Client: My target is a PucR family transcriptional regulator from Tissierellia, possibly just one domain of it: MENIKQKSFRKSYNKIYHLLKEPDGEELIDTLKVYLESESNSNIAAKKLFIHSNTVRYRIAKIQQICGIDLEDPMERLKIEISLKFIDLFNGESRE

My starting nanobody is: EVQLVESGGGLVQAGGSLRLSCVASGIDISGKNMAWYRQPPGNERDWVATIYKETPIYADSVKGRFTVSRDNAKNTLYLQMNSLEPEDTATYYCWDLKSKIWGQGTLVTVSS

Co-folded model of the target and the binder:
Amino acid sequence: MENIKQKSFRKSYNKIYHLLKEPDGEELIDTLKVYLESESNSNIAAKKLFIHSNTVRYRIAKIQQICGIDLEDPMERLKIEISLKFIDLFNGESRE
Amino acid sequence: EVQLVESGGGLVQAGGSLRLSCVASGIDISGKNMAWYRQPPGNERDWVATIYKETPIYADSVKGRFTVSRDNAKNTLYLQMNSLEPEDTATYYCWDLKSKIWGQGTLVTVSS
């Protein structure tokens, strides 16, 4: 049984949670993390991920559609960045 | 070679229970992000549950009735299905989010 803090955290970040419904959800989350770390630049993210920039653009568009988010909005970007960091910490994943 | 093999499906009456198993080979599922999907007859495959970094997450339609878990010693993912309803009738598939490997599926039929 999840404790109250875990449930509250997951509810607060429901938008990113929608990616976990997708078969490629881990790939989408990984791409989103690198994209945000890359100044929201698909070309820079593509280089870091060793994939084509068109693939990054496709995945980012898919993420925005699935989650109902607008990554051009600076405040929404910040909330998503924070959510991703909390998901990593909460789930015990090592930070780099 | 990574393989996922689902089992435990069958015919059950509404209100009943089943436990599905997904035995993995060629990969250690400890700490891996795994999911269950189902495909109702004549419909697209729907998400059921994901275990992400050991945190289980469920579709609204199955919350409180289904529980995902794993046994690392047996390299097996489980789906405990309680209070089954006819709309739960589907072929259930195990999915490894990183390796992107589907199993062959196990059929669950819930009669009213």

Where does it sit?

Consultant: Numbering each chain sequentially, the site spans the target's helical residues Y13, Y17, L20 and K21, the loop at E22 and P23, the acidic E26, E27 and D30, and the stretch from I87 to G92. The nanobody's framework covers target K21 and P23, CDR3 meets the acidic patch, and CDR2 reaches from Y17 to N91. Every structure and binding effect here is computed, not measured. Each variant is compared with the baseline, the best design so far, and its mutations carry forward only if it wins.

Client: Is Y52T/I57T/L97Y predicted to give the target a stronger partner? In CDR2, Y52 rests against target L20, I29 and I87, and I57 against target Y17. In CDR3, L97 touches target E26.

Consultant: No, a weaker one is predicted, with no reliable placement. The threonines may leave hydrophobic surface uncovered, but I can't separate the three mutations.

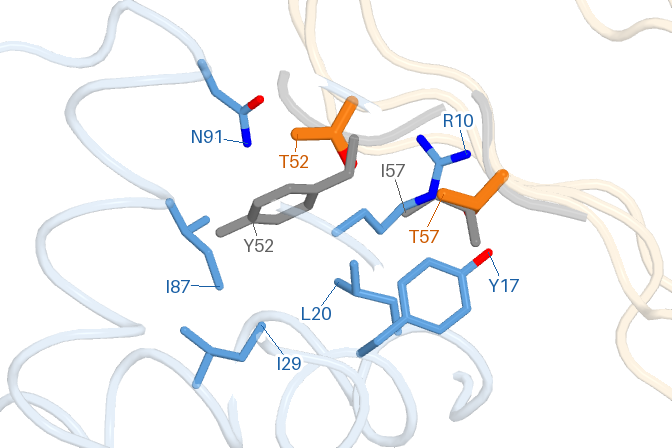
Y52T and I57T overlaid on the baseline pose near target Y17, L20, I29 and I87, with old side chains gray, new ones orange and target residues blue. The close-ups each come from a single predicted structure, whose polar contacts are dashed; only those that persist from model to model count as bonds in the text.

Client: In which direction does modelled binding move with E54Q/P56L? Neither CDR2 residue has a steady target contact.

Consultant: Downward in the prediction, and the binding mode becomes uncertain. The contacts don't explain it, though losing proline could loosen the loop.

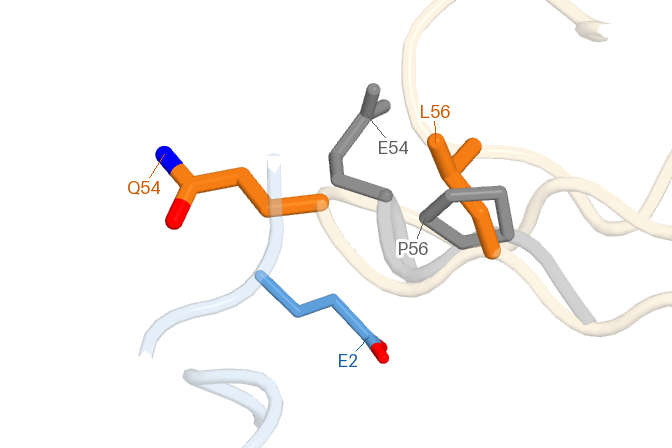
E54Q and P56L overlaid on the baseline pose, with target E2.

Client: Is P56A/Y58I/K100L bad news? P56 makes no lasting contact, Y58's backbone hydrogen-bonds to target Y17, and K100 in CDR3 forms a salt bridge with target E27.

Consultant: Yes, it's predicted to be bad news, with no dependable pose. Leucine cannot form that salt bridge, though either CDR2 mutation may contribute.

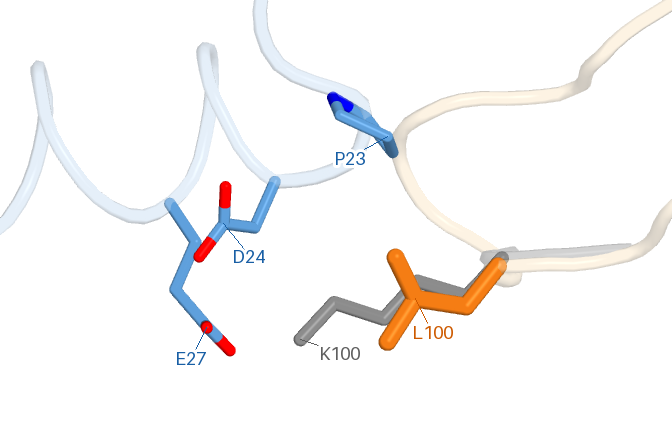
K100L overlaid on the baseline pose near target P23, D24 and E27.

Client: Is I57P/K98R worth synthesizing if I'm after tighter predicted binding? I57 leans on target Y17, and K98 in CDR3 forms salt bridges with target E26 and D30.

Consultant: No, it is predicted to bind worse, and its position is unresolved. Arginine keeps the charge, so I suspect proline distorts the backbone, but neither is tested alone.

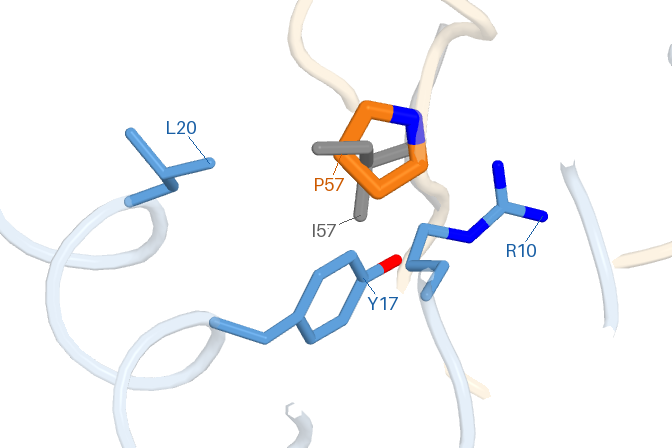
I57P overlaid on the baseline pose near target Y17 and L20.

Client: Is N33D/T55S/P56E an upgrade? N33 in CDR1 hydrogen-bonds to target E26, T55 in CDR2 does so to target N91, and P56 has no steady partner.

Consultant: No, a predicted downgrade, without a trustworthy pose. Aspartate beside target E26 could cause repulsion, although the other mutations cloud that reading.

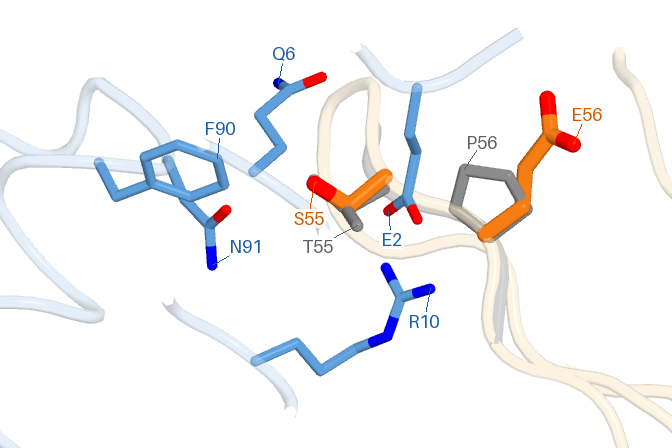
T55S and P56E overlaid on the baseline pose, with target R10, F90 and N91.

Client: Is N33Y/I57L expected to make a stronger partner? N33 both touches and hydrogen-bonds to target E26, while I57 lies against target Y17.

Consultant: No, the model predicts a weaker one and cannot place it firmly. Tyrosine may crowd target E26, or leucine's different branching may fit poorly.

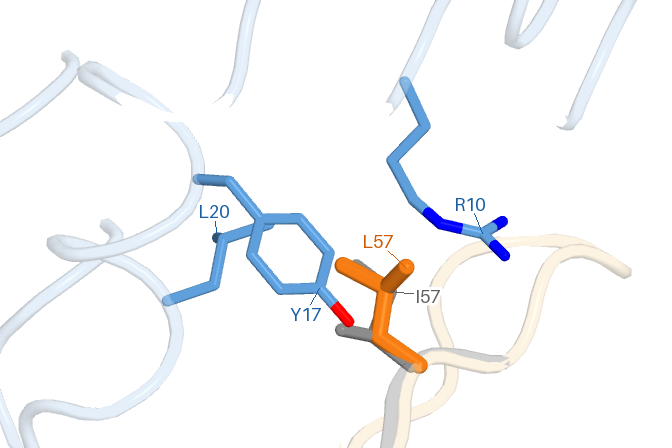
I57L overlaid on the baseline pose near target Y17 and L20.

Client: Which way does N33G/Y58G/K98N move predicted binding? N33 bonds to target E26, Y58's backbone to target Y17, and K98 pairs with target E26 and D30.

Consultant: Downward, as computed, with no clear docking arrangement. It removes an amide and a positive charge that engage the acidic patch, and two glycines may make the loops floppy.

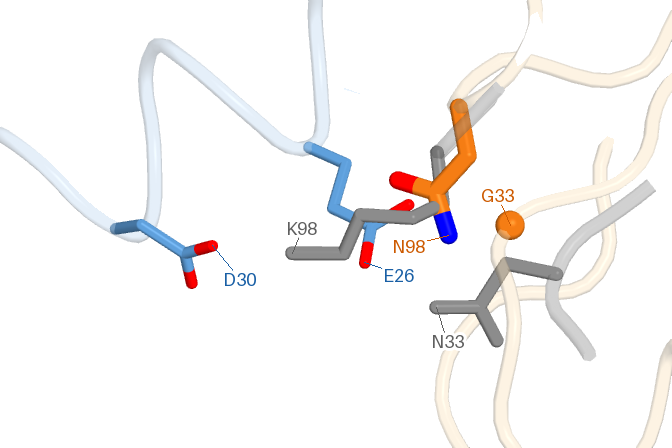
N33G and K98N with target E26 and D30.

Client: Is T55L/P56L/I57V bad news? T55 hydrogen-bonds to target N91, P56 has no regular contact, and I57 touches target Y17.

Consultant: No, it's predicted to be good news, and it becomes the baseline. L55 now rests on target Y13, V57 nestles against Y13, Y17 and L20, and L56 stays uninvolved. Elsewhere, nanobody Y52 gains contact with target E26, and K98 trades its salt bridge to E26 for a backbone hydrogen bond. Broader hydrophobic coverage plausibly outweighs the lost polar contacts, but the credit belongs to the trio.

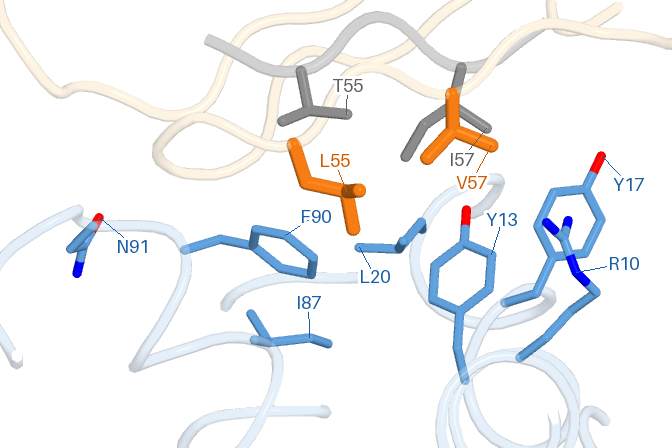
T55L and I57V with target Y13, Y17, L20 and N91.

Client: Is E54Q alone worth synthesizing? In this baseline, E54 touches target N91.

Consultant: Yes, likely worth it: the predicted gain is large, making this the baseline. Q54 lies against both target F90 and N91, although nanobody K98 loses its backbone bond to target E26. A neutral amide probably settles against this loop more easily than a charged carboxylate. E54Q/P56L loses in the starting design, so the benefit seems to depend on the neighbors at 55 and 57.

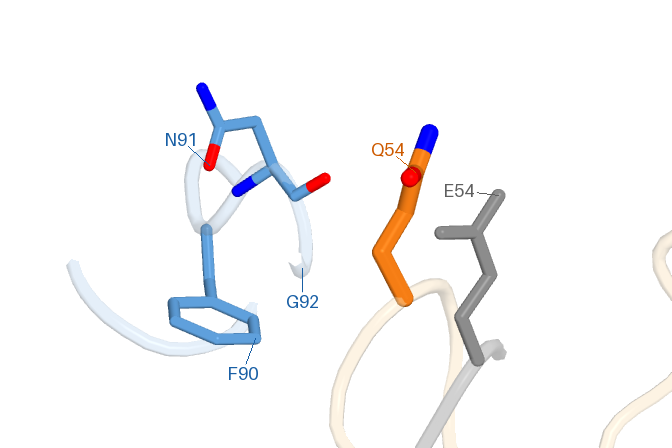
E54Q with target F90, N91 and G92.

Client: Is K32N/K98H an upgrade? K32 in CDR1 has no steady contact, and K98 now just rests against target E26.

Consultant: Yes, a predicted upgrade, and the new baseline. H98 makes a backbone hydrogen bond to target E26, N32 has no steady partner, and nanobody N33 and Y52 stop pressing against E26. Histidine may seat the loop better, but I can't exclude an indirect effect of N32.

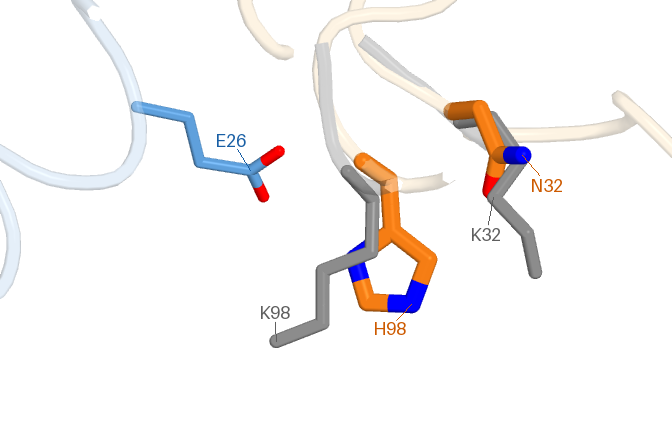
K32N and K98H with target E26.

Client: Is V57F predicted to give the target a stronger partner? V57 sits against target Y13, Y17 and L20.

Consultant: No, a weaker one is expected. F57 touches the same residues, while nanobody K53 shifts its packing from target D88 to N91. The larger ring gains no new partner and may nudge CDR2 out of place.

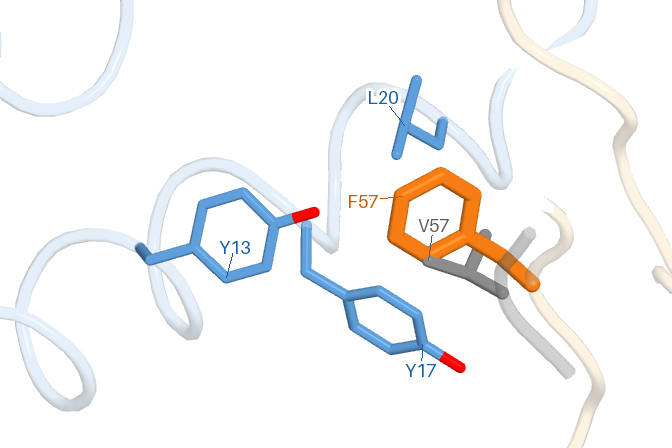
V57F with target Y13, Y17 and L20.

Client: In which direction does Q54E/V57I take computed binding? Q54 touches target F90 and N91, and V57 touches target Y13, Y17 and L20.

Consultant: Downward, by the prediction. E54 loses target F90, and I57 loses target Y13. The result fits the earlier preference for glutamine, while isoleucine's own share is uncertain.

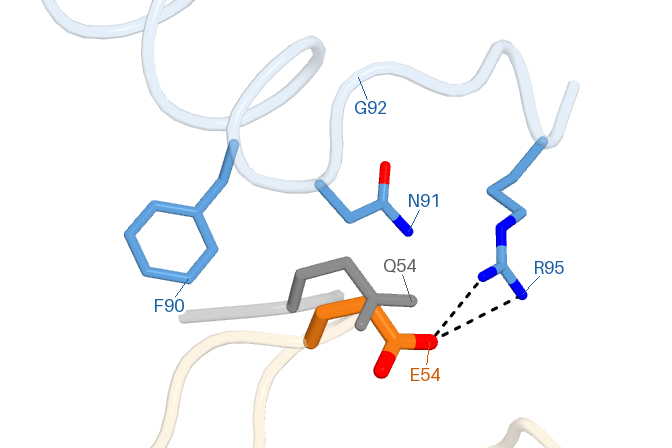
Q54E with target F90, N91 and G92.

Client: Is Y52D bad news? Y52 covers target L20, I29 and I87.

Consultant: Yes, very bad news in the model, which no longer finds a credible pose. Aspartate would replace a broad ring with a small charged group on a hydrophobic patch, probably sacrificing packing and paying to shed its water.

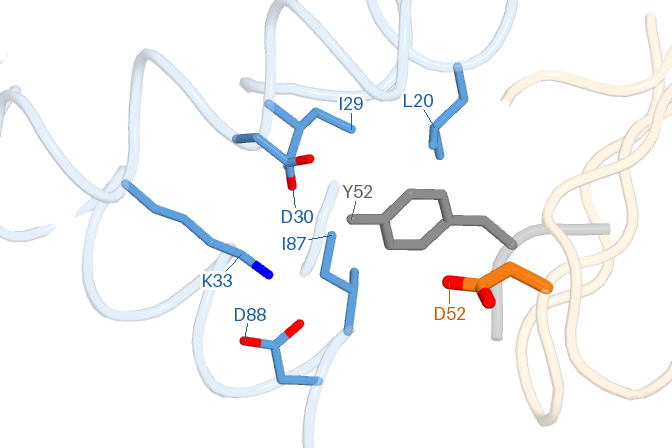
Y52D overlaid on the baseline pose near target L20, I29 and I87.

Client: Is L97P worth synthesizing? L97 lies against target E26.

Consultant: No, it is expected to bind far worse. P97 only grazes target P23 and E26. Nanobody H98 loses its backbone bond to target E26, and K53 its salt bridge to target D88. New CDR2 contacts with target N91 and F9 don't compensate. Proline likely bends CDR3 away from a useful shape.

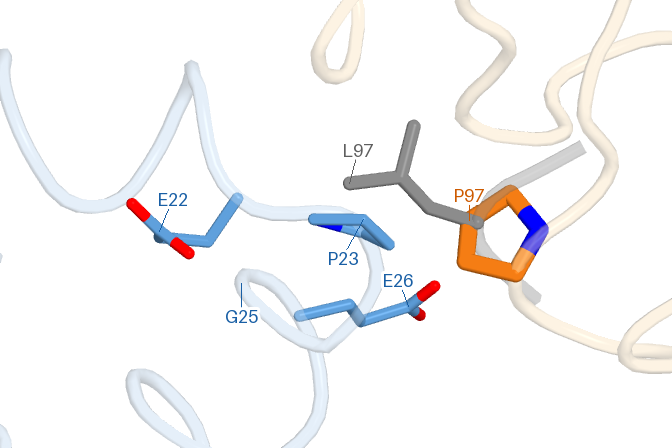
L97P with target P23 and E26.

Client: Is Q54A/L56W an upgrade? Q54 rests on target F90 and N91, whereas L56 has no consistent contact.

Consultant: No, a computed downgrade. A54 still touches both residues and W56 finds no steady partner, so the contacts don't explain the loss. Alanine may cover less surface, or tryptophan may disturb the loop.

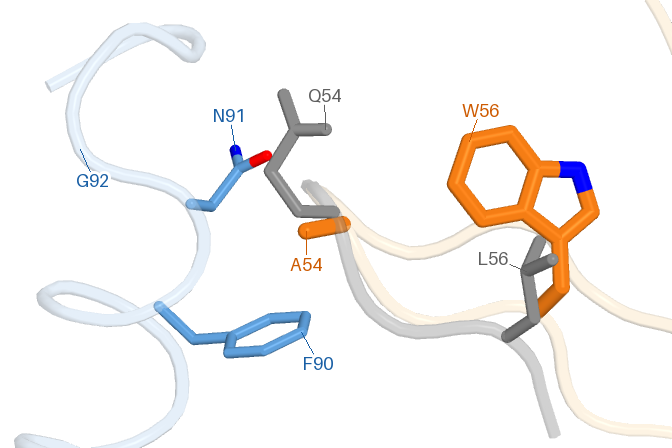
Q54A and L56W with target F90, N91 and G92.

Client: Is Q54G/L55E/H98K expected to make a stronger partner? Q54 touches target F90 and N91, L55 touches target Y13, and H98's backbone bonds to target E26.

Consultant: No, a much weaker one is predicted, and the pose shifts. G54 hardly reaches target N91, and K98 only brushes target E26. E55 leaves target Y13, lying against Y17 and hydrogen-bonding to Y17 and N91, while nanobody W47 and T50 gain contacts with target L20. The new bonds apparently cannot replace the lost fit, though no single mutation can be blamed.

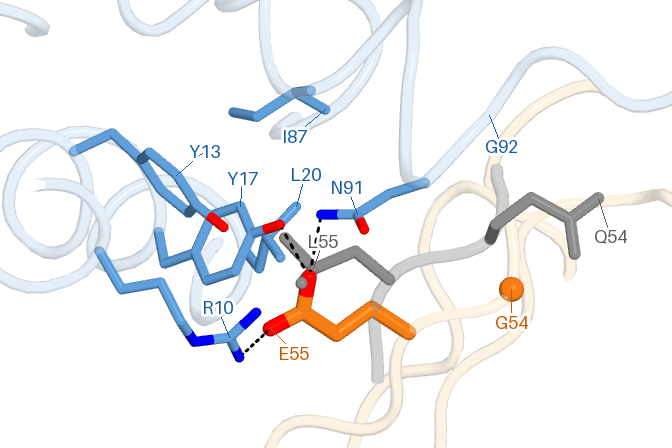
Q54G and L55E with target Y13, Y17 and N91.

Client: Which way does modelled binding go with T50M? T50 in CDR2 hydrogen-bonds to the backbone of target L20.

Consultant: Sharply downward in the prediction, leaving no well-defined pose. Methionine lacks the hydroxyl for that bond, and its length probably crowds a close approach to the target's backbone.

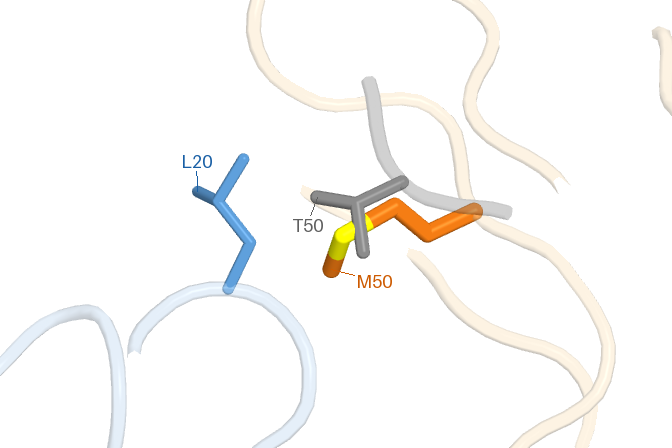
T50M with target L20.

Client: Is V57G bad news? V57 fits against target Y13, Y17 and L20.

Consultant: Yes, the predicted loss is large, and the placement becomes unreliable. Glycine presumably leaves a gap and loosens the loop. Since phenylalanine also loses, this spot seems to need modest bulk.

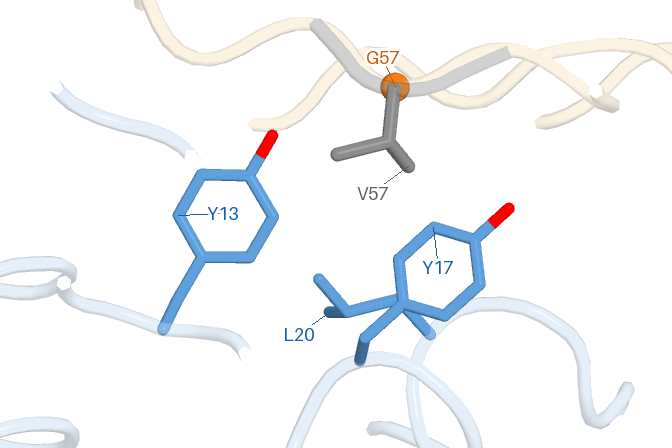
V57G overlaid on the baseline pose near target Y13, Y17 and L20.

Client: Which design comes out best overall?

Consultant: The one carrying K32N/E54Q/T55L/P56L/I57V/K98H, predicted to bind far better than the start, with a confidently modelled interface. Its sequence is: EVQLVESGGGLVQAGGSLRLSCVASGIDISGNNMAWYRQPPGNERDWVATIYKQLLVYADSVKGRFTVSRDNAKNTLYLQMNSLEPEDTATYYCWDLHSKIWGQGTLVTVSS

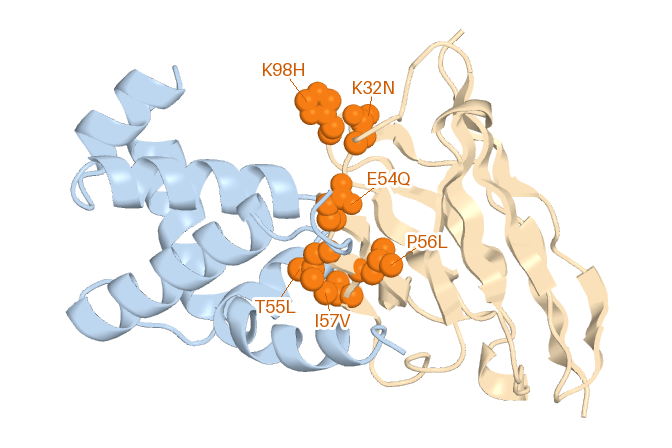
The whole final complex, with the target pale blue, the nanobody pale orange and side chains that differ from the start as orange spheres.

Client: So what does this target want from a binder?

Consultant: The predictions favor a closely fitted CDR2: tyrosine at 52 over target L20, I29 and I87, leucine at 55 on target Y13, and compact valine at 57 against target Y13, Y17 and L20. They also favor threonine at 50 for its bond to the target's backbone, and neutral glutamine at 54 against target F90 and N91. The evidence is clearest at 50, 52, 54 and 57, where single mutations isolate the effects.

Around that core, the best model has nanobody N33, L97 and H98 meeting target E26, with salt bridges from K53 to target D88 and K100 to target E27. Nanobody Y37, W95 and W102 enclose target P23, and W47 lies against target Y17 and K21, though those four are never varied.

The predictions argue against acidic residues at 52 or 54, a long side chain at 50, either glycine or a large ring at 57, and proline at 97.